Mutating a nanobody against a DUF1488 protein

The target, a DUF1488 domain-containing protein from Nitrosomonadales: MNHHRVKRNEFRLGDGAAVSIEYWTDPKTVCVAAFGTDGHQISLAVYQASVDSADAFNPQIQEALIDSLANALEYDLINHPEIHVRKR

The starting nanobody: EVQLQASGGGLVQAGGSLRLSCAASGRTLSNDNAAWFRQAPGKEREFVTAIKADGILRSYTDSVKGRFTISRDNAKNTVYLEMNSLKPEDTAVYYCATTKRLPGSVYMPEGMVDYWGQGTQVTVSS

Here is the predicted structure of the unmutated complex.
Amino acid sequence: MNHHRVKRNEFRLGDGAAVSIEYWTDPKTVCVAAFGTDGHQISLAVYQASVDSADAFNPQIQEALIDSLANALEYDLINHPEIHVRKR
Amino acid sequence: EVQLQASGGGLVQAGGSLRLSCAASGRTLSNDNAAWFRQAPGKEREFVTAIKADGILRSYTDSVKGRFTISRDNAKNTVYLEMNSLKPEDTAVYYCATTKRLPGSVYMPEGMVDYWGQGTQVTVSS
């Protein structure tokens, strides 16, 4: 995966692993996933939302979607450890 | 009595497409999060994808991202999985699942599933 990712948040999991929550956009989607310090994806899943063409140019809608996805992913990583693929 | 009926499986060649459906009866799914799991022969059942009740936020495992699309049609009380670019590794029984207990999550742990479908077989030949 070679998208231009933007860091949204950083924290440490209960096992001490450093995690960076990062987002990227495609023409019609916003995507969020978690990454380790080595740049590899830690989260089992990629969280995404689709944006219709009219909303793709509205930065407030995109920002709200990024916030919603990033918050959900952070919550799930902290509360559902099985989503933590790369640091078993 | 709540029932989830999964259908649409079958035999398909690698690179092919299938669309799975999961129709619910006995409960309106509009406030439930939905997911698909799959179980390959000799393996534990694994999470594949989920969609929140809002129909907007989704998650996909890395192995299916870009190839599979989960969607929902609340008017038909149905959840879908569109599978494209299928690989032999996608061969499994696919199960739909719903929960009312994790409204904020875009993931679904097996232990938090409230309702399971019976499964539909997908076989991808090389």

Residues are numbered sequentially along each chain, not by an antibody scheme. All structures and effects on binding described here are computed estimates, not measurements.

The site combined a target strand with neighboring helices. Nanobody Arg58, in CDR2, and Tyr60, in the framework, formed backbone hydrogen bonds with target Gln48 and Val46 on the strand. CDR3 lay against target Tyr47, Asp76, His80 and Ile83. Each step mutated the best nanobody so far, called the current lead, and was compared with it.

1. The first step combined Ile56Leu and Leu57Lys in CDR2 with Tyr107Ser in CDR3. Ile56 had only grazed the target, whereas Leu57 packed on target Ser68 and Leu69, and Tyr107 on target Leu44 and Ile83. Predicted affinity fell sharply, and the starting design remained the lead. No reliable pose emerged, perhaps because two hydrophobic contact residues had become polar.

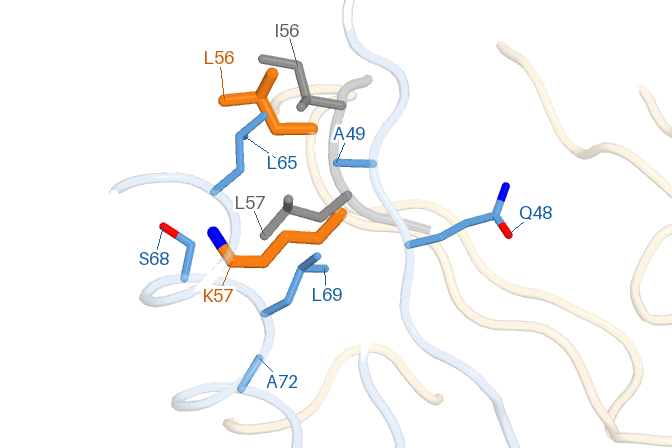
Leu57Lys and Ile56Leu laid onto the earlier pose near target Gln48, Leu65 and Leu69, with old side chains gray, new ones orange and target residues blue. Throughout, dashed lines are the polar contacts of just the one model drawn; a bond that most other predictions lack is treated as absent in the text.

2. Thr28Ser and Asn33Asp changed CDR1 residues with no steady target contact, while Tyr107Phe removed the hydroxyl from the ring beside target Leu44 and Ile83. The predicted effect was positive, and all three were carried forward. Phe107 packed on target Asp76, His80, Glu82 and Ile83, and nanobody Ser105 and Val106 gained packing on target Tyr75 and Ala72. A less polar ring may have seated CDR3 better, although its contribution was not isolated.

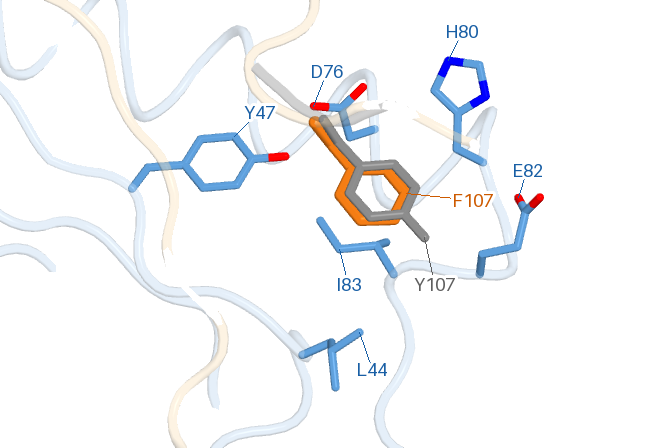
Tyr107Phe among target Leu44, Asp76, His80, Glu82 and Ile83.

3. Ser105Ala removed a CDR3 hydroxyl from a residue that hydrogen-bonded to target Asp76 and packed on target Tyr75. It was predicted to impair binding and was discarded. Ala105 made only glancing contact, and nanobody Val106 lost its packing on target Ala72. The serine's bond to the carboxylate probably helped hold the loop in place.

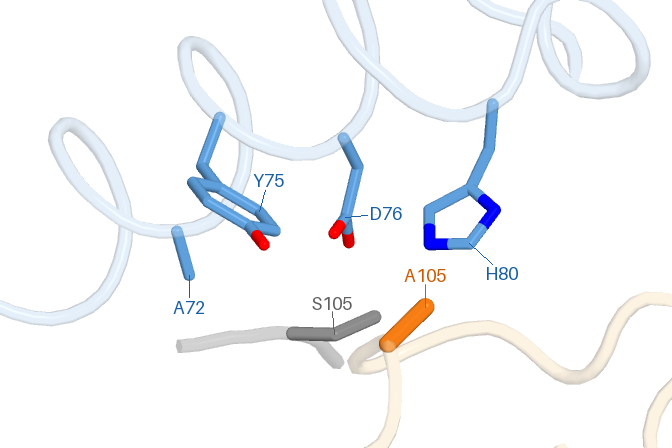
Ser105Ala beside target Tyr75, Asp76 and His80.

4. Leu57Ser, Arg58Phe and Ser59Asn altered the CDR2 residues meeting target Leu69, Gln48 and Tyr47, respectively, and Phe107Trp enlarged the ring against target Ile83. Predicted affinity dropped steeply, leaving the lead unchanged. The complex could not be modelled with confidence; lost leucine packing and crowding by tryptophan were both plausible causes.

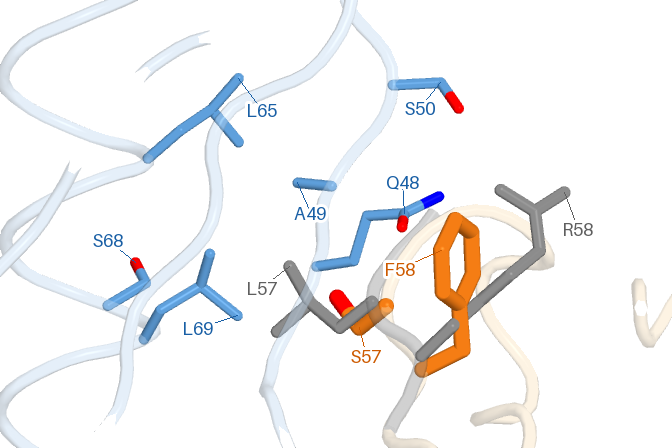
Leu57Ser and Arg58Phe laid onto the earlier pose near target Gln48, Ser68 and Leu69.

5. Leu57Met and Ser59Ala changed the residues on target Leu69 and Tyr47. Alongside them, Gly104Glu and Ser105Asp replaced a glycine that brushed the target helix and the serine bonded to target Asp76. The set was predicted to be strongly deleterious and was dropped. No dependable pose was found, but two new carboxylates near Asp76 would be expected to repel it.

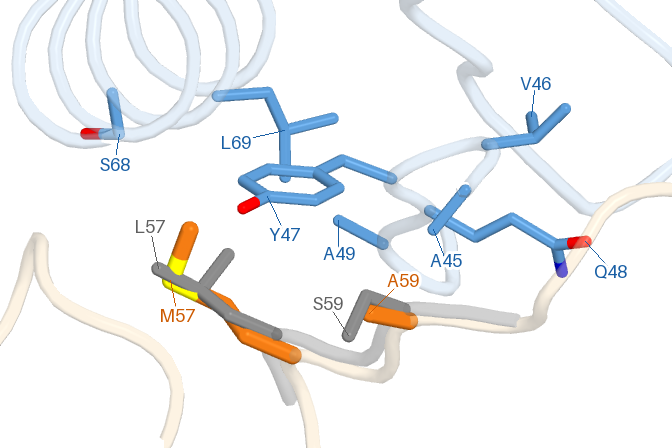
Leu57Met and Ser59Ala near target Tyr47, Ser68 and Leu69.

6. Leu57Gly and Phe107Val shrank the side chains on target Leu69 and Ile83, while Gly104Arg added a long, charged one where glycine had skimmed target Tyr75. The combination was predicted to diminish binding greatly, so the lead stood. Its placement was uncertain, possibly because hydrophobic surface had been stripped from both loops.

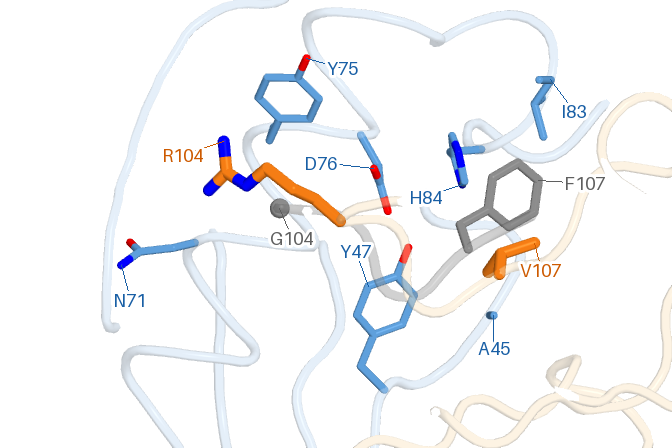
Phe107Val and Gly104Arg near target Tyr47, Tyr75, Asp76 and Ile83.

7. Gly104Tyr alone replaced the glycine that lay in light contact with target Ala72, Tyr75 and Asp76. Predicted affinity rose, and the variant became the current lead. Tyr104 packed on target Tyr75, while nanobody Ser105 gave up that contact and gained a hydrogen bond to target His80. The new ring probably covered aromatic surface that glycine could not reach.

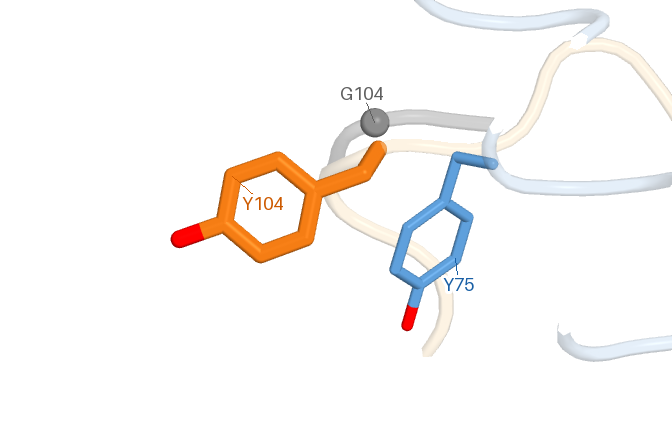
Gly104Tyr beside target Tyr75.

8. Ser59Phe put an aromatic ring in place of the small CDR2 residue packed on target Tyr47. The predicted effect was strongly negative, and serine was kept. No convincing pose remained. Position 59 lay between the residues whose backbones paired with the target strand, where there was probably too little room for a ring.

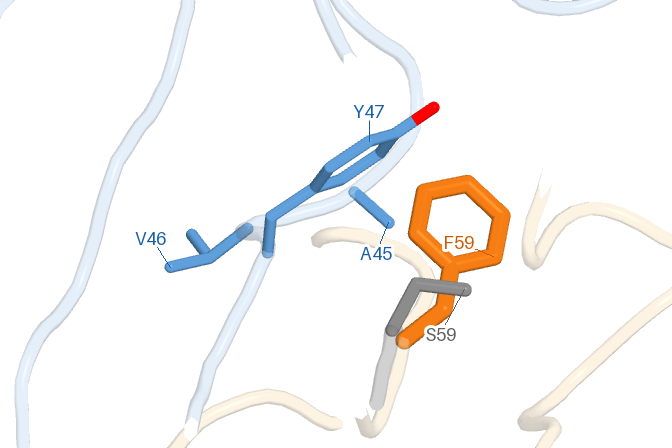
Ser59Phe beside target Ala45, Val46 and Tyr47.

9. Leu57Tyr replaced the leucine on target Leu69, and Ser105Asn the serine bonded to target Asp76 and His80. Leu102Asp and Glu110Arg changed CDR3 residues that grazed target His80 and Glu82. Together they were predicted to impair binding severely and were rejected. Tyr57 packed broadly on target Ala49, Leu65, Ser68 and Leu69, but none of the three new CDR3 residues held a steady contact, and nanobody Tyr104 left target Tyr75. Gains around CDR2 apparently could not offset a loosened CDR3.

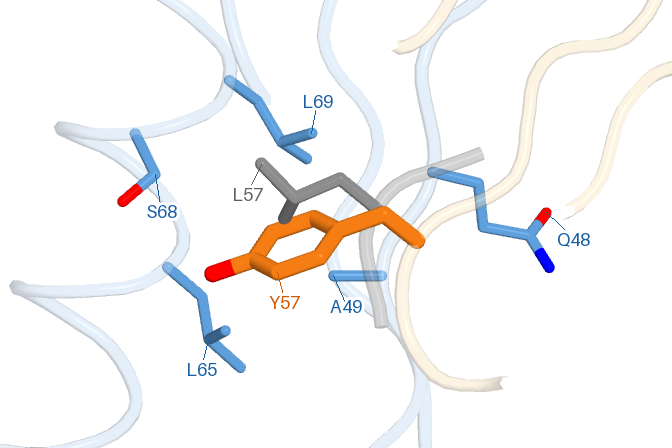
Leu57Tyr among target Ala49, Leu65, Ser68 and Leu69.

10. Ser28Thr, away from the interface, accompanied Ser105Thr, Val106Ile and Phe107Tyr. Ser105 had bonded to target Asp76 and His80, Val106 had packed on target Tyr47 and Ala72, and Phe107 on target Glu82 and Ile83. Predicted affinity fell markedly, and the lead was retained. Thr105 kept only the Asp76 bond, Tyr107 lacked the backbone bond Phe107 had made to Asp76, and Ile106 reached target Leu69 as nanobody Leu57 lost it. The added bulk may have disturbed a close fit, though these shifts did not fully explain so large a loss.

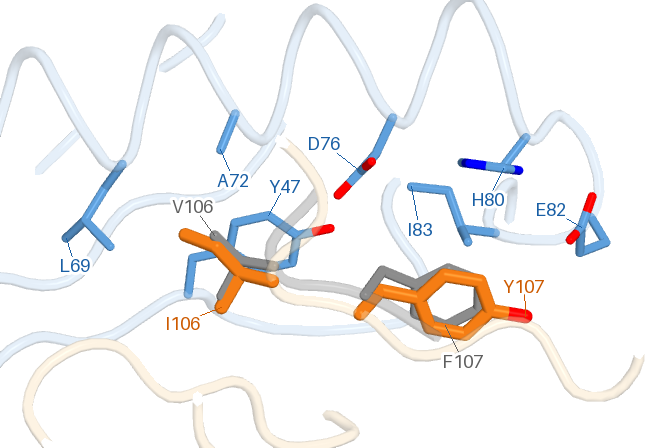
Phe107Tyr and Val106Ile near target Tyr47, Leu69, Ala72 and Ile83.

11. Ser105Gln lengthened the residue bonded to target Asp76 and His80, Phe107Trp enlarged the ring on target Glu82 and Ile83, and Glu110Pro replaced a residue at the fringe of Glu82. The result was predicted to be highly deleterious and was set aside. The pose was unreliable; larger side chains and a restrictive proline may have distorted CDR3.

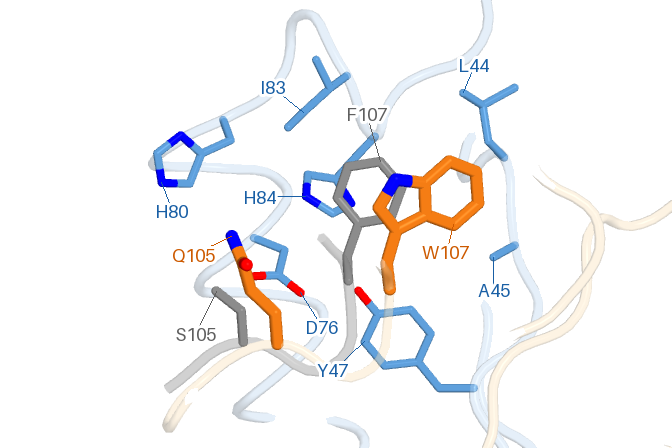
Phe107Trp and Ser105Gln near target Tyr47, Asp76, His80 and Ile83.

12. Arg58His changed a CDR2 residue that held target Gln48 through its backbone. It was predicted to diminish binding, so arginine stayed. His58 preserved that bond, packed on Gln48 and hydrogen-bonded to target Ser50, but nanobody Val106 lost its packing on target Ala72, and Phe107 its backbone bond to target Asp76. The local gain may have come at the expense of CDR3's seating.

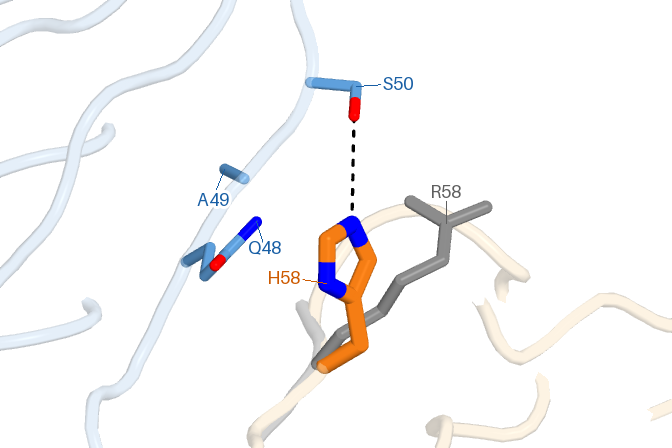
Arg58His beside target Gln48, Ala49 and Ser50.

13. Ser59Arg, Tyr104Pro, Ser105Thr and Phe107Tyr altered residues contacting target Tyr47, Tyr75, Asp76 and Ile83, respectively. Predicted affinity plunged, and none was adopted. With no trustworthy pose, the cause was uncertain, although bulk at position 59 and removal of the ring at 104 were consistent with the lessons of steps 8 and 7.

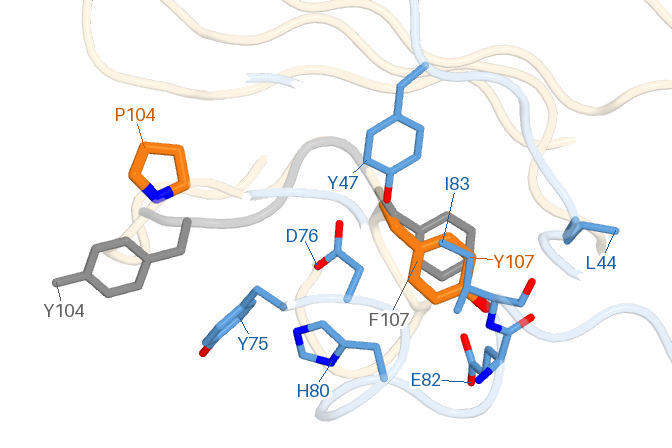
Phe107Tyr and Tyr104Pro laid onto the earlier pose near target Tyr75, Asp76 and Ile83.

14. Ala34Met in CDR1, Ala53Pro in CDR2, and Lys100Arg and Gly111Arg in CDR3 all replaced residues without steady target contacts. They were predicted to boost binding, and all four entered the current lead. Arg111 formed a salt bridge with target Glu82 and a hydrogen bond to target His80, while nanobody Pro109 and Phe107 gained packing on target Glu82 and Leu44. The charge pairing was the likeliest explanation, but the other three mutations, still out of contact, could have helped shape the loops.

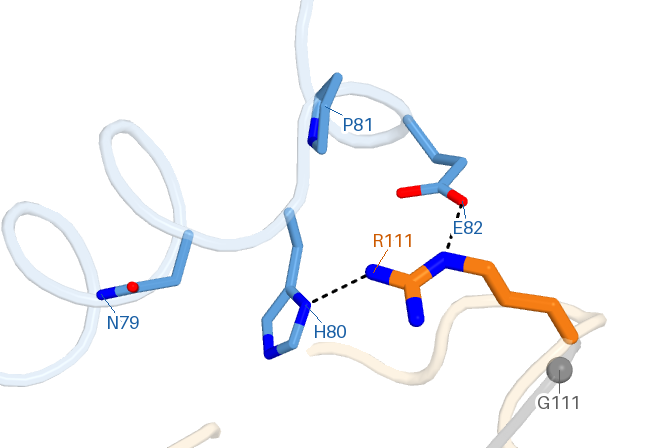
Gly111Arg near target Asn79, His80, Pro81 and Glu82.

15. Leu102Pro changed a residue that brushed target His80, Tyr104Arg replaced the ring on target Tyr75, and Val106Ala trimmed the side chain against target Tyr47 and Ala72. The predicted effect was heavily negative, and the lead was unchanged. The binding mode became uncertain, plausibly because CDR3 had surrendered much of its nonpolar packing.

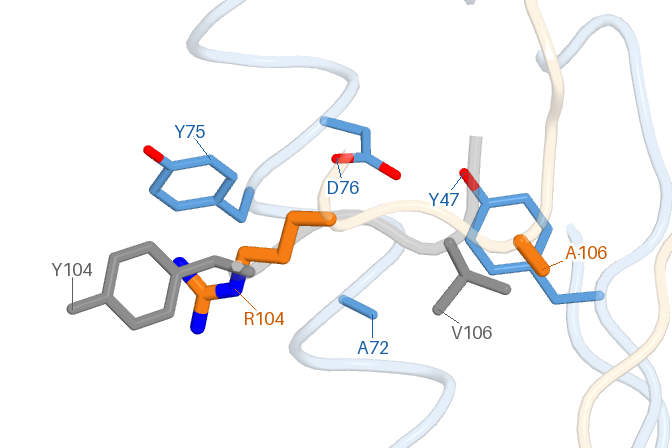
Val106Ala and Tyr104Arg near target Tyr47, Ala72, Tyr75 and Asp76.

16. Leu57Ile and Arg58Ser changed the residues on target Ser68, Leu69 and Gln48, while Tyr104Leu and Ser105Thr changed those on target Tyr75, Asp76 and His80. This set was predicted to impair binding greatly and was not kept. No pose was well supported. Although three of the mutations preserved general chemical character, their altered shapes may have fitted poorly.

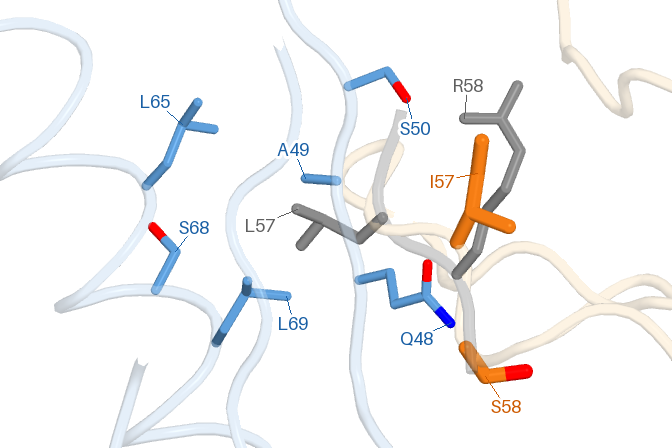
Leu57Ile and Arg58Ser near target Gln48, Ser50, Ser68 and Leu69.

The best design was that of step 14, with a confidently modelled interface and predicted binding far better than at the start. It carried Thr28Ser, Asn33Asp, Ala34Met, Ala53Pro, Lys100Arg, Gly104Tyr, Tyr107Phe and Gly111Arg.

Its sequence: EVQLQASGGGLVQAGGSLRLSCAASGRSLSNDDMAWFRQAPGKEREFVTAIKPDGILRSYTDSVKGRFTISRDNAKNTVYLEMNSLKPEDTAVYYCATTRRLPYSVFMPERMVDYWGQGTQVTVSS

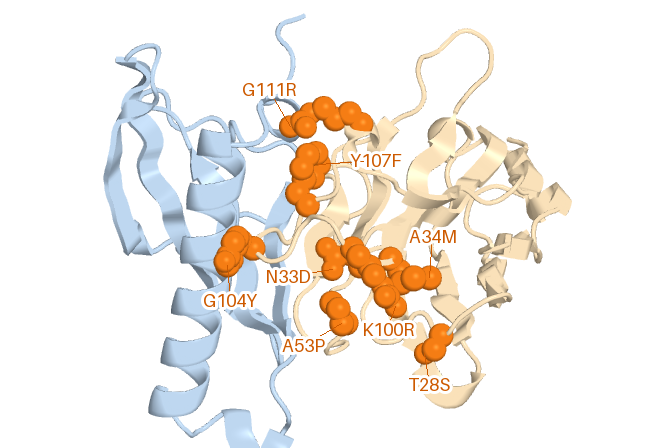
The final complex, with the target pale blue, the nanobody pale orange and side chains that differ from the start as orange spheres.

Along the target strand, the predictions favored backbone pairing through nanobody Arg58 and Tyr60, with a small Ser59 against target Tyr47. Against the helices they favored an aromatic Tyr104 on target Tyr75 and a small hydroxyl, Ser105, bonded to target Asp76 and His80. Single mutations supported the side-chain choices at 58, 59, 104 and 105.

Less directly, from combined mutations, they favored hydrophobic Leu57 on target Leu69, compact Val106 against target Tyr47 and Ala72, a plain Phe107 ring on target Leu44 and Ile83, and positively charged Arg111 beside target Glu82. They argued against bulk at position 59, loss of the hydroxyl at 105 and, more tentatively, acidic residues near target Asp76 or shrinking the hydrophobic side chains. Extra contacts in CDR2 brought no predicted benefit when CDR3 lost its own.